Scientist: A methionine flanked by arginines marks the helical part of this site, which also takes in an extended strand. The target is a MerR family transcriptional regulator from Burkholderiales, and the binder is an 85-residue minibinder.

The target sequence is: MKSVTITQTTIVCPADPLTADDLARACEAELEWVRRLVEVGIVAAHGEHPAAWRFESTDLRRAMDARRLERDFGAGLDAAALILDLSQEIRRLKGQLRALGLNG

The starting binder is: GSVLEEYAEAPNGVTYNYPAPVTAESLDEVKRLAYDVLKEYMGEVISEADVDMAAYEDDDGNIRVYALVDYDGDRQPFPLNFQVV

Computed backbone of the complex, before any changes:
Amino acid sequence: MKSVTITQTTIVCPADPLTADDLARACEAELEWVRRLVEVGIVAAHGEHPAAWRFESTDLRRAMDARRLERDFGAGLDAAALILDLSQEIRRLKGQLRALGLNG
Amino acid sequence: GSVLEEYAEAPNGVTYNYPAPVTAESLDEVKRLAYDVLKEYMGEVISEADVDMAAYEDDDGNIRVYALVDYDGDRQPFPLNFQVV
């Protein structure tokens, strides 16, 4: 990145889709790494060709979590996928308990 | 948490205008500047949270910045987006 001059910063939550290149750059990785995320089921591809793939903010969250698992714990992506799926299931079950008036 | 949800749903977001232009020479500096703004507006809300930052330069040269806010006792990080100009 060249030097940039910044005059303002806005905190927003727009639903802007990311390309596969965007996702790779955001995770300090390469496009091939994003293909691996799709192959193992960490994120879902939206489109027929990798150049047409678009990812949402929730995909970015999962990709960043996978990258952290790789970097911090040495987890392979297959293991990271399982860990993330289990975490998502735990959150789903907790949500069901909350909807039933149970705090668990 | 609820303050973050309110920011996430705000149509125009919350803008910080720097008193004077700030120069950033790396994506790490941009992430630090964005984190400082997050702390300015939401410091009390995120005081016990871990915040992960991601940034990249897109093909158009625009800088995109994201934060994941991970609260103690909450296992679902909350994503925030930043626009820098």

Colleague: That methionine is the target's M64, near R61 and R68. All structures and changes in binding here are computed, not measured. Each variant is compared with the parent sequence, the best design so far.

Scientist: Binder Y18 lies along target I6 to T9, with hydrogen bonds to the T7 backbone and to T9. Is Y18F neutral as far as binding goes?

Colleague: Yes, it is predicted to be neutral, so the parent sequence stays. Phenylalanine covers the same stretch and keeps the backbone bond. The bond to target T9 disappears, suggesting that the hydroxyl adds little.

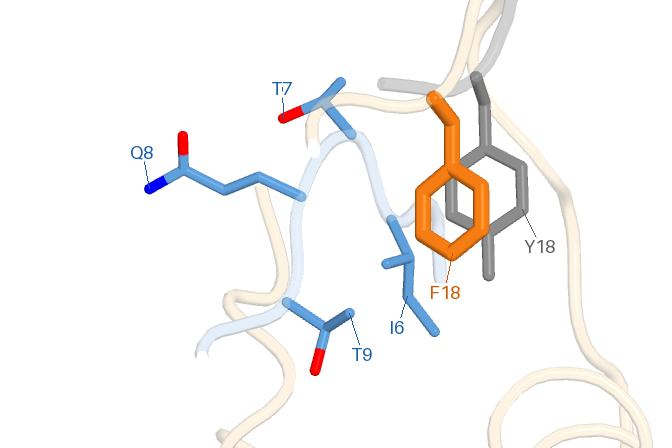
Y18F beside target I6, T7, Q8 and T9, with the old side chain gray, the new one orange and target residues blue. Only one of the repeated predictions is pictured each time, with dashes for its possible hydrogen bonds; the description keeps to bonds found in a majority of the models.

Scientist: Binder N81 touches target V12 and pairs with its backbone. Is the N81R variant worse at binding than the parent sequence?

Colleague: No, it is modelled as equivalent and is not kept. Arginine still touches target V12, shifts its backbone bond to T10 and forms a salt bridge with D16. Competition from water may leave that bridge worth little.

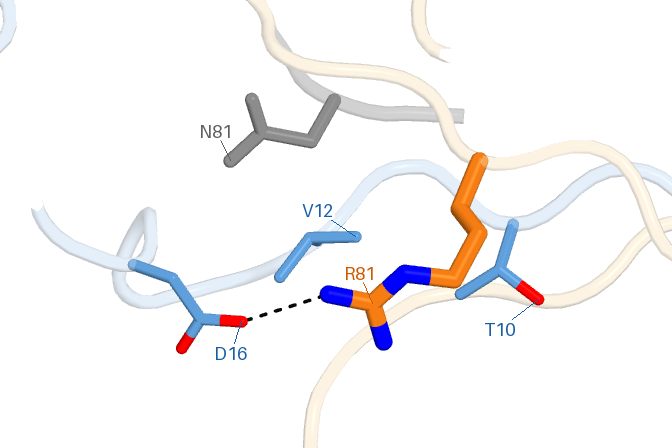
N81R with target T10, V12 and D16, the old binder laid onto the new pose.

Scientist: Binder Y56 rests against target L18, D22, R25 and A26. Could you say whether Y56M is a favourable change?

Colleague: It is predicted to be unfavourable, so tyrosine stays. Methionine loses target L18 while keeping the others, and a new salt bridge from binder R64 to target D22 does not compensate. The broad ring probably fills this surface better than a flexible chain.

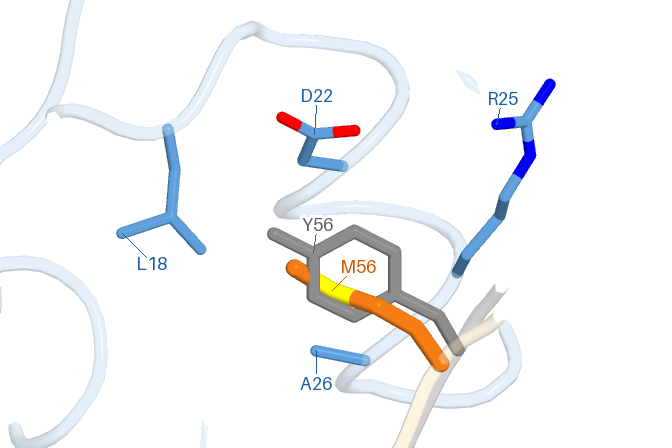
Y56M with target L18, D22, R25 and A26.

Scientist: Binder A55 only grazes target R25 and A26. Would A55W disrupt binding?

Colleague: Yes, predicted binding is severely disrupted, and the edit is dropped. No reliable arrangement of the complex emerges, so contacts cannot explain it. Tryptophan may be too large for this spot in the binder's third strand.

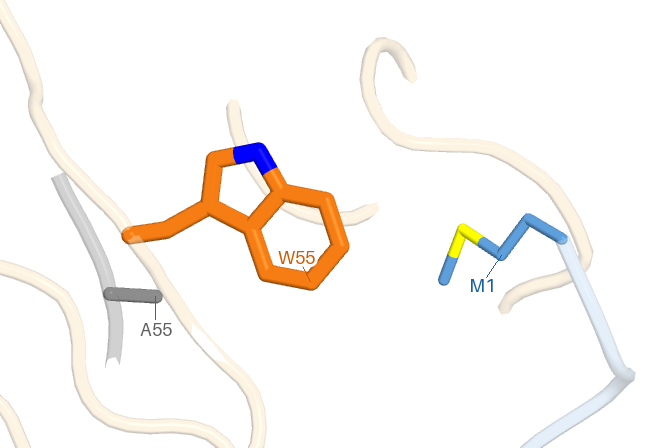
A55W with target M1.

Scientist: Binder N12, in a loop, sits at the fringe of target T10 and V12. Does N12D make this a better binder?

Colleague: No, its computed binding is about the same, and asparagine stays. Aspartate merely brushes target T10, so the new charge seems to find no partner.

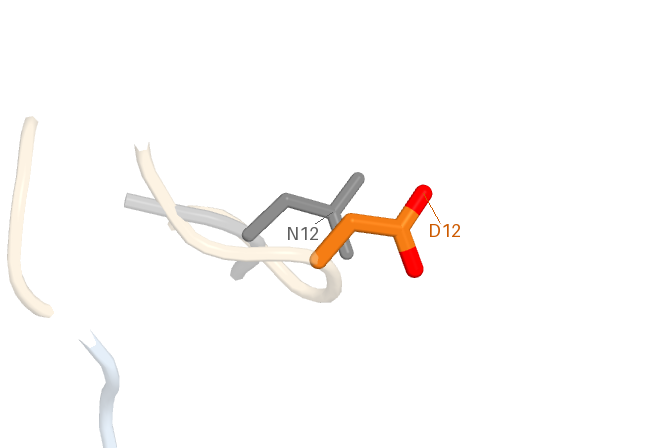
N12D, with no target residue close enough to be drawn.

Scientist: Binder Y16 pairs with the backbone of target T9, while the binder's terminal V85 pairs with target T7 and Q8 and leans on Q8. Is Y16W+V85Y a neutral change?

Colleague: No, it is predicted to be detrimental, and neither edit is kept. W16 retains its bond and reaches target I11. Y85 pairs with target T5 instead and lies against T5 and T7. Added bulk may strain the strand pairing, but neither edit can be blamed alone.

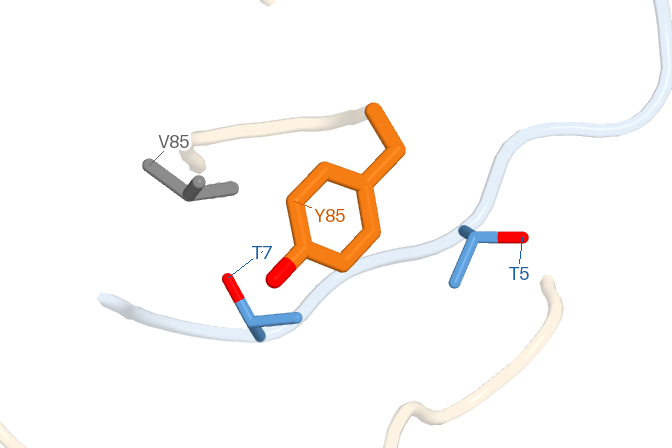
V85Y with target T5 and T7, the old binder laid onto the new pose.

Scientist: Binder L68, in the fourth strand, contacts target R61 and M64. Binder Q83, in the fifth, pairs with the backbone of target T10. Is L68F+Q83R worse at binding than the parent sequence?

Colleague: No, it is predicted to be better and becomes the parent sequence. F68 spans target S57, L60, R61 and M64, while R83 pairs with the backbone of target T7 and Q8 and rests on Q8. The ring's wider coverage of the helix could explain the gain, though this variant cannot separate the edits.

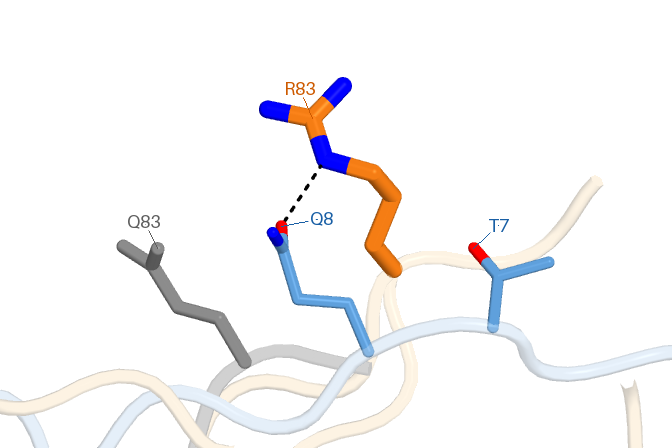
Q83R with target T7 and Q8, the old binder laid onto the new pose.

Scientist: Binder P21 touches target T7, and binder A54 nestles against target A26 and M64. Would you call P21H+A54Y favourable for binding?

Colleague: No, the prediction is strongly unfavourable, and both edits are dropped. The complex is too uncertain to read contacts from. Tyrosine might overcrowd the space between the target's helices, but the histidine could also contribute.

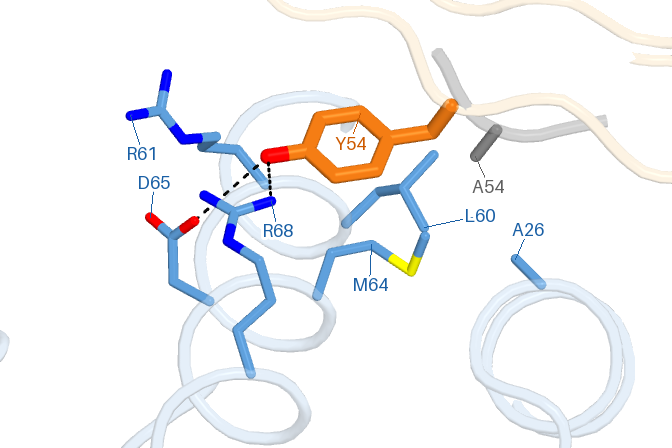
A54Y with target A26, L60, R61, M64, D65 and R68.

Scientist: In the current parent sequence, binder N81 pairs with the backbone of target T10. Would N81I disrupt binding?

Colleague: No, it enhances predicted binding and is carried forward. Isoleucine keeps that bond and adds contact with target V12, while binder V37 meets target I11. Arginine also reached V12 without benefit in the earlier background, so contact alone seems insufficient. Isoleucine's branched, nonpolar shape probably suits both the strand and the neighbouring valine.

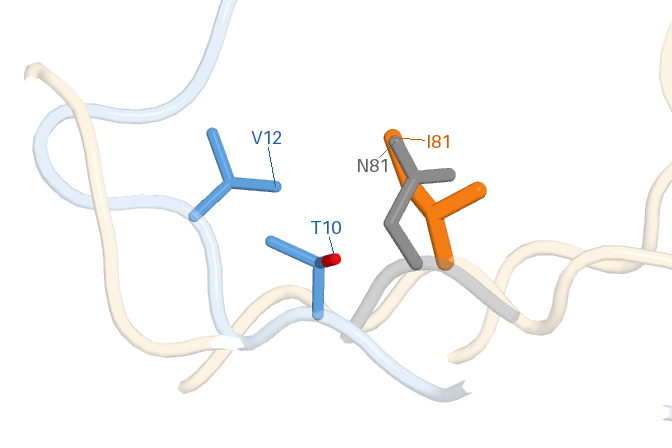
N81I with target T10 and V12.

Scientist: Binder R83 has backbone bonds to target T7 and Q8 and lies against Q8. Does the reversal R83Q make a better binder?

Colleague: No, it is modelled as no different, so arginine remains. Glutamine makes the same contacts. This suggests that the charge is dispensable and that L68F supplies most of the gain from L68F+Q83R.

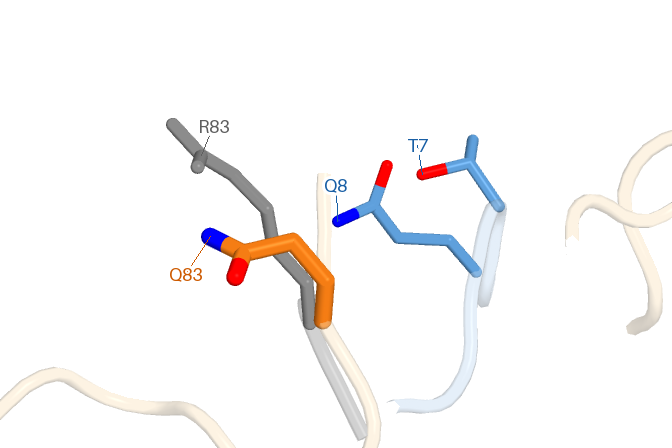
R83Q with target T7 and Q8.

Scientist: Binder P11, in the first helix, has no consistent contact with the target. Is P11L neutral for binding?

Colleague: No, it is predicted to be highly beneficial and joins the parent sequence. Leucine settles against target I11. Nearby, binder A8 and N12 gain side-on contact with target C13, although binder Y18 loses its hydrogen bond to target T9. Covering the nonpolar I11 is a likely reason, and removing proline may also ease the binder's helix.

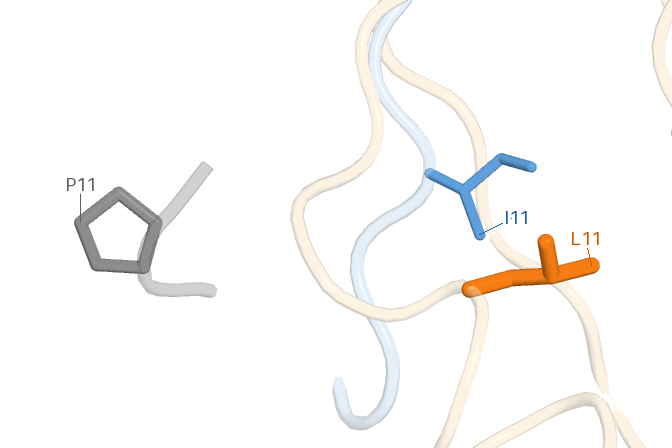
P11L with target I11, the old binder laid onto the new pose.

Scientist: Binder N17 hydrogen-bonds to target Q8, and binder A24 pairs with the backbone of target V4. Does N17Q+A24V bind worse than the parent sequence?

Colleague: No, it is computed to be equivalent and is set aside. Q17 bonds to the backbone of target T7 instead. V24 keeps its pairing and reaches target I6, but binder Y16 loses some contact with target T9. These small exchanges may cancel.

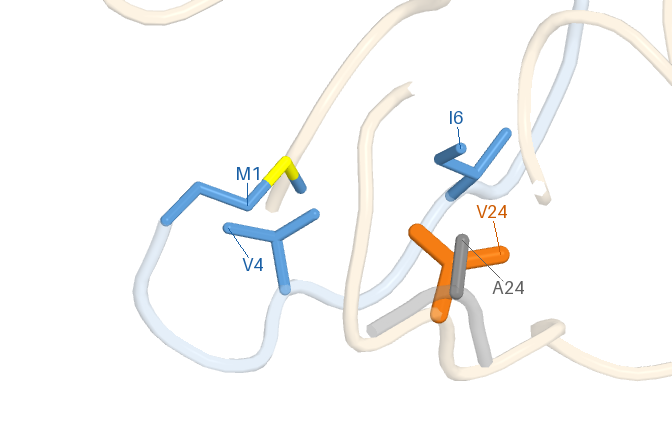
A24V with target M1, V4 and I6.

Scientist: Binder R75 lies against target R61 and R91, which share its positive charge, and binder A24 still pairs with target V4. Can you say whether A24V+R75T is favourable?

Colleague: It is predicted to be neither favourable nor harmful, so the parent sequence stands. V24 again reaches target I6, and T75 only skims target R61. Relief from charge repulsion may be offset by losing the long arginine's contacts.

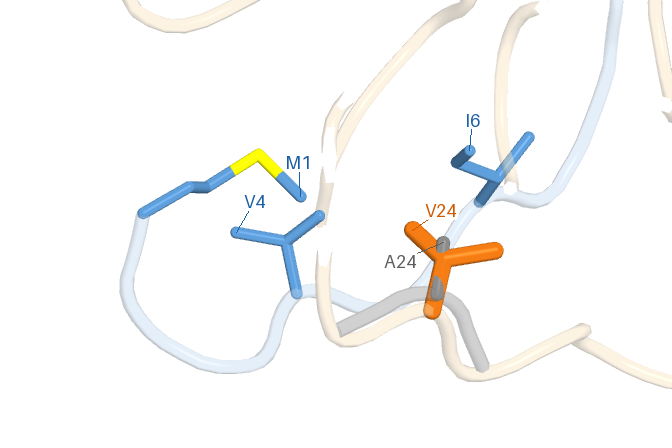
A24V, from A24V+R75T, with target M1, V4 and I6.

Scientist: Binder P21 rests on target T7, and binder R83 runs alongside target T7 and Q8. Would P21F+R83Y disrupt binding?

Colleague: Yes, modelled binding is badly disrupted, and neither edit is kept. There is no dependable placement of the binder to inspect. New rings close to the same stretch of target strand might crowd it, but that is conjecture.

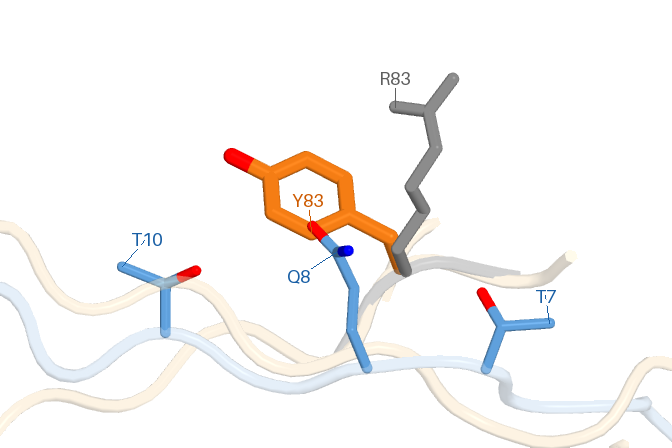
R83Y with target T7, Q8 and T10, the variant laid onto the earlier design's pose.

Scientist: Take that same loop proline beside target T7. Does P21Y alone make a better binder?

Colleague: No, predicted binding is about the same, and proline stays. Tyrosine touches target T5 as well as T7, so a ring can fit here. That shifts suspicion toward A54Y and R83Y in the paired variants, without proving it, since those carry other residues at binder position 21.

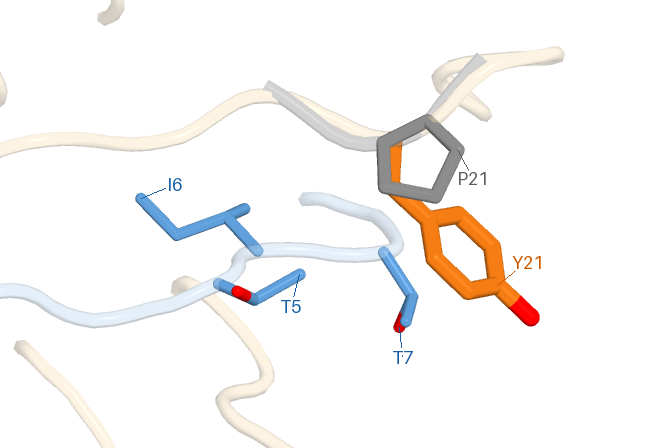
P21Y with target T5, I6 and T7.

Scientist: Binder Y16 both pairs with and presses against target T9. Is Y16F a neutral change?

Colleague: Yes, it is neutral in the prediction and is not adopted. The backbone bond survives. Binder F16 and V37 no longer press against target T9, while binder L80 now does. The hydroxyl appears unnecessary, as at binder position 18.

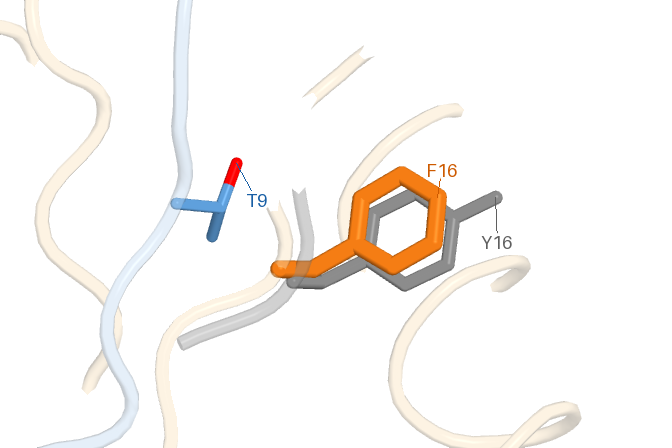
Y16F with target T9.

Scientist: Binder A54 now sits among target A26, L60 and M64, and binder L80 touches target I11. Is A54E+L80A worse at binding than the parent sequence?

Colleague: Yes, it is predicted to be far worse and is dropped. E54 keeps target M64 and forms a salt bridge with R68, but loses A26 and L60. A80 touches target C13 instead of I11. Placing a charge in a nonpolar patch and removing leucine from I11 could both be costly, and their shares are unknown.

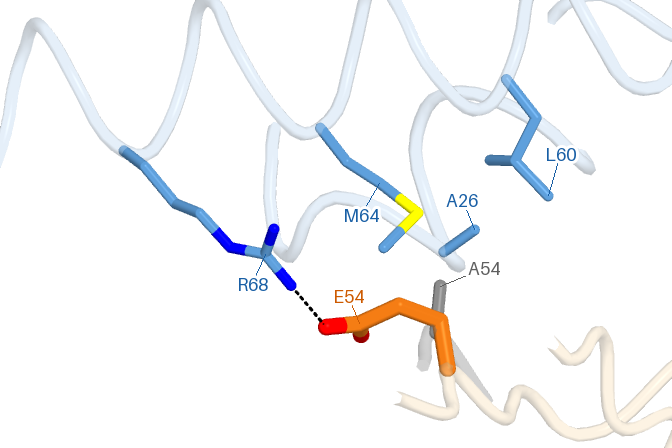
A54E with target A26, L60, M64 and R68.

Scientist: Which design comes out best overall?

Colleague: The one carrying P11L+L68F+N81I+Q83R. It is predicted to bind far better than the start, and its interface is modelled with confidence.

Its sequence is: GSVLEEYAEALNGVTYNYPAPVTAESLDEVKRLAYDVLKEYMGEVISEADVDMAAYEDDDGNIRVYAFVDYDGDRQPFPLIFRVV

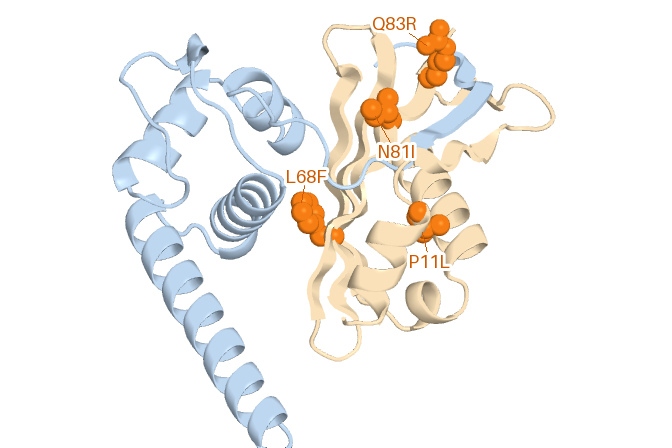
The whole final complex, with the target pale blue, the binder pale orange and the side chains that differ from the start as orange spheres.

Scientist: What does this target want from a binder?

Colleague: The predictions favour backbone pairing along target V4 to V12, reinforced by nonpolar side chains. The clearest cases are leucine at binder position 11 against target I11 and isoleucine at binder position 81 against target V12. On the helical surface they favour aromatic rings: binder Y56 over target L18, D22, R25 and A26, and probably binder F68 over target S57, L60, R61 and M64.

They also favour keeping alanine at binder position 55 and, less certainly, alanine at 54 and leucine at 80. Binder positions 16 and 18 accept tyrosine or phenylalanine, 21 accepts proline or tyrosine, and 83 accepts arginine or glutamine.

The predictions argue against tryptophan at binder position 55 and methionine at 56. On the evidence of paired edits only, they also discourage bulk or charge at 54, tyrosine at 83, and Y16W together with V85Y. An added salt bridge is no assurance of better predicted binding, and well-fitted nonpolar contact appears to count for more.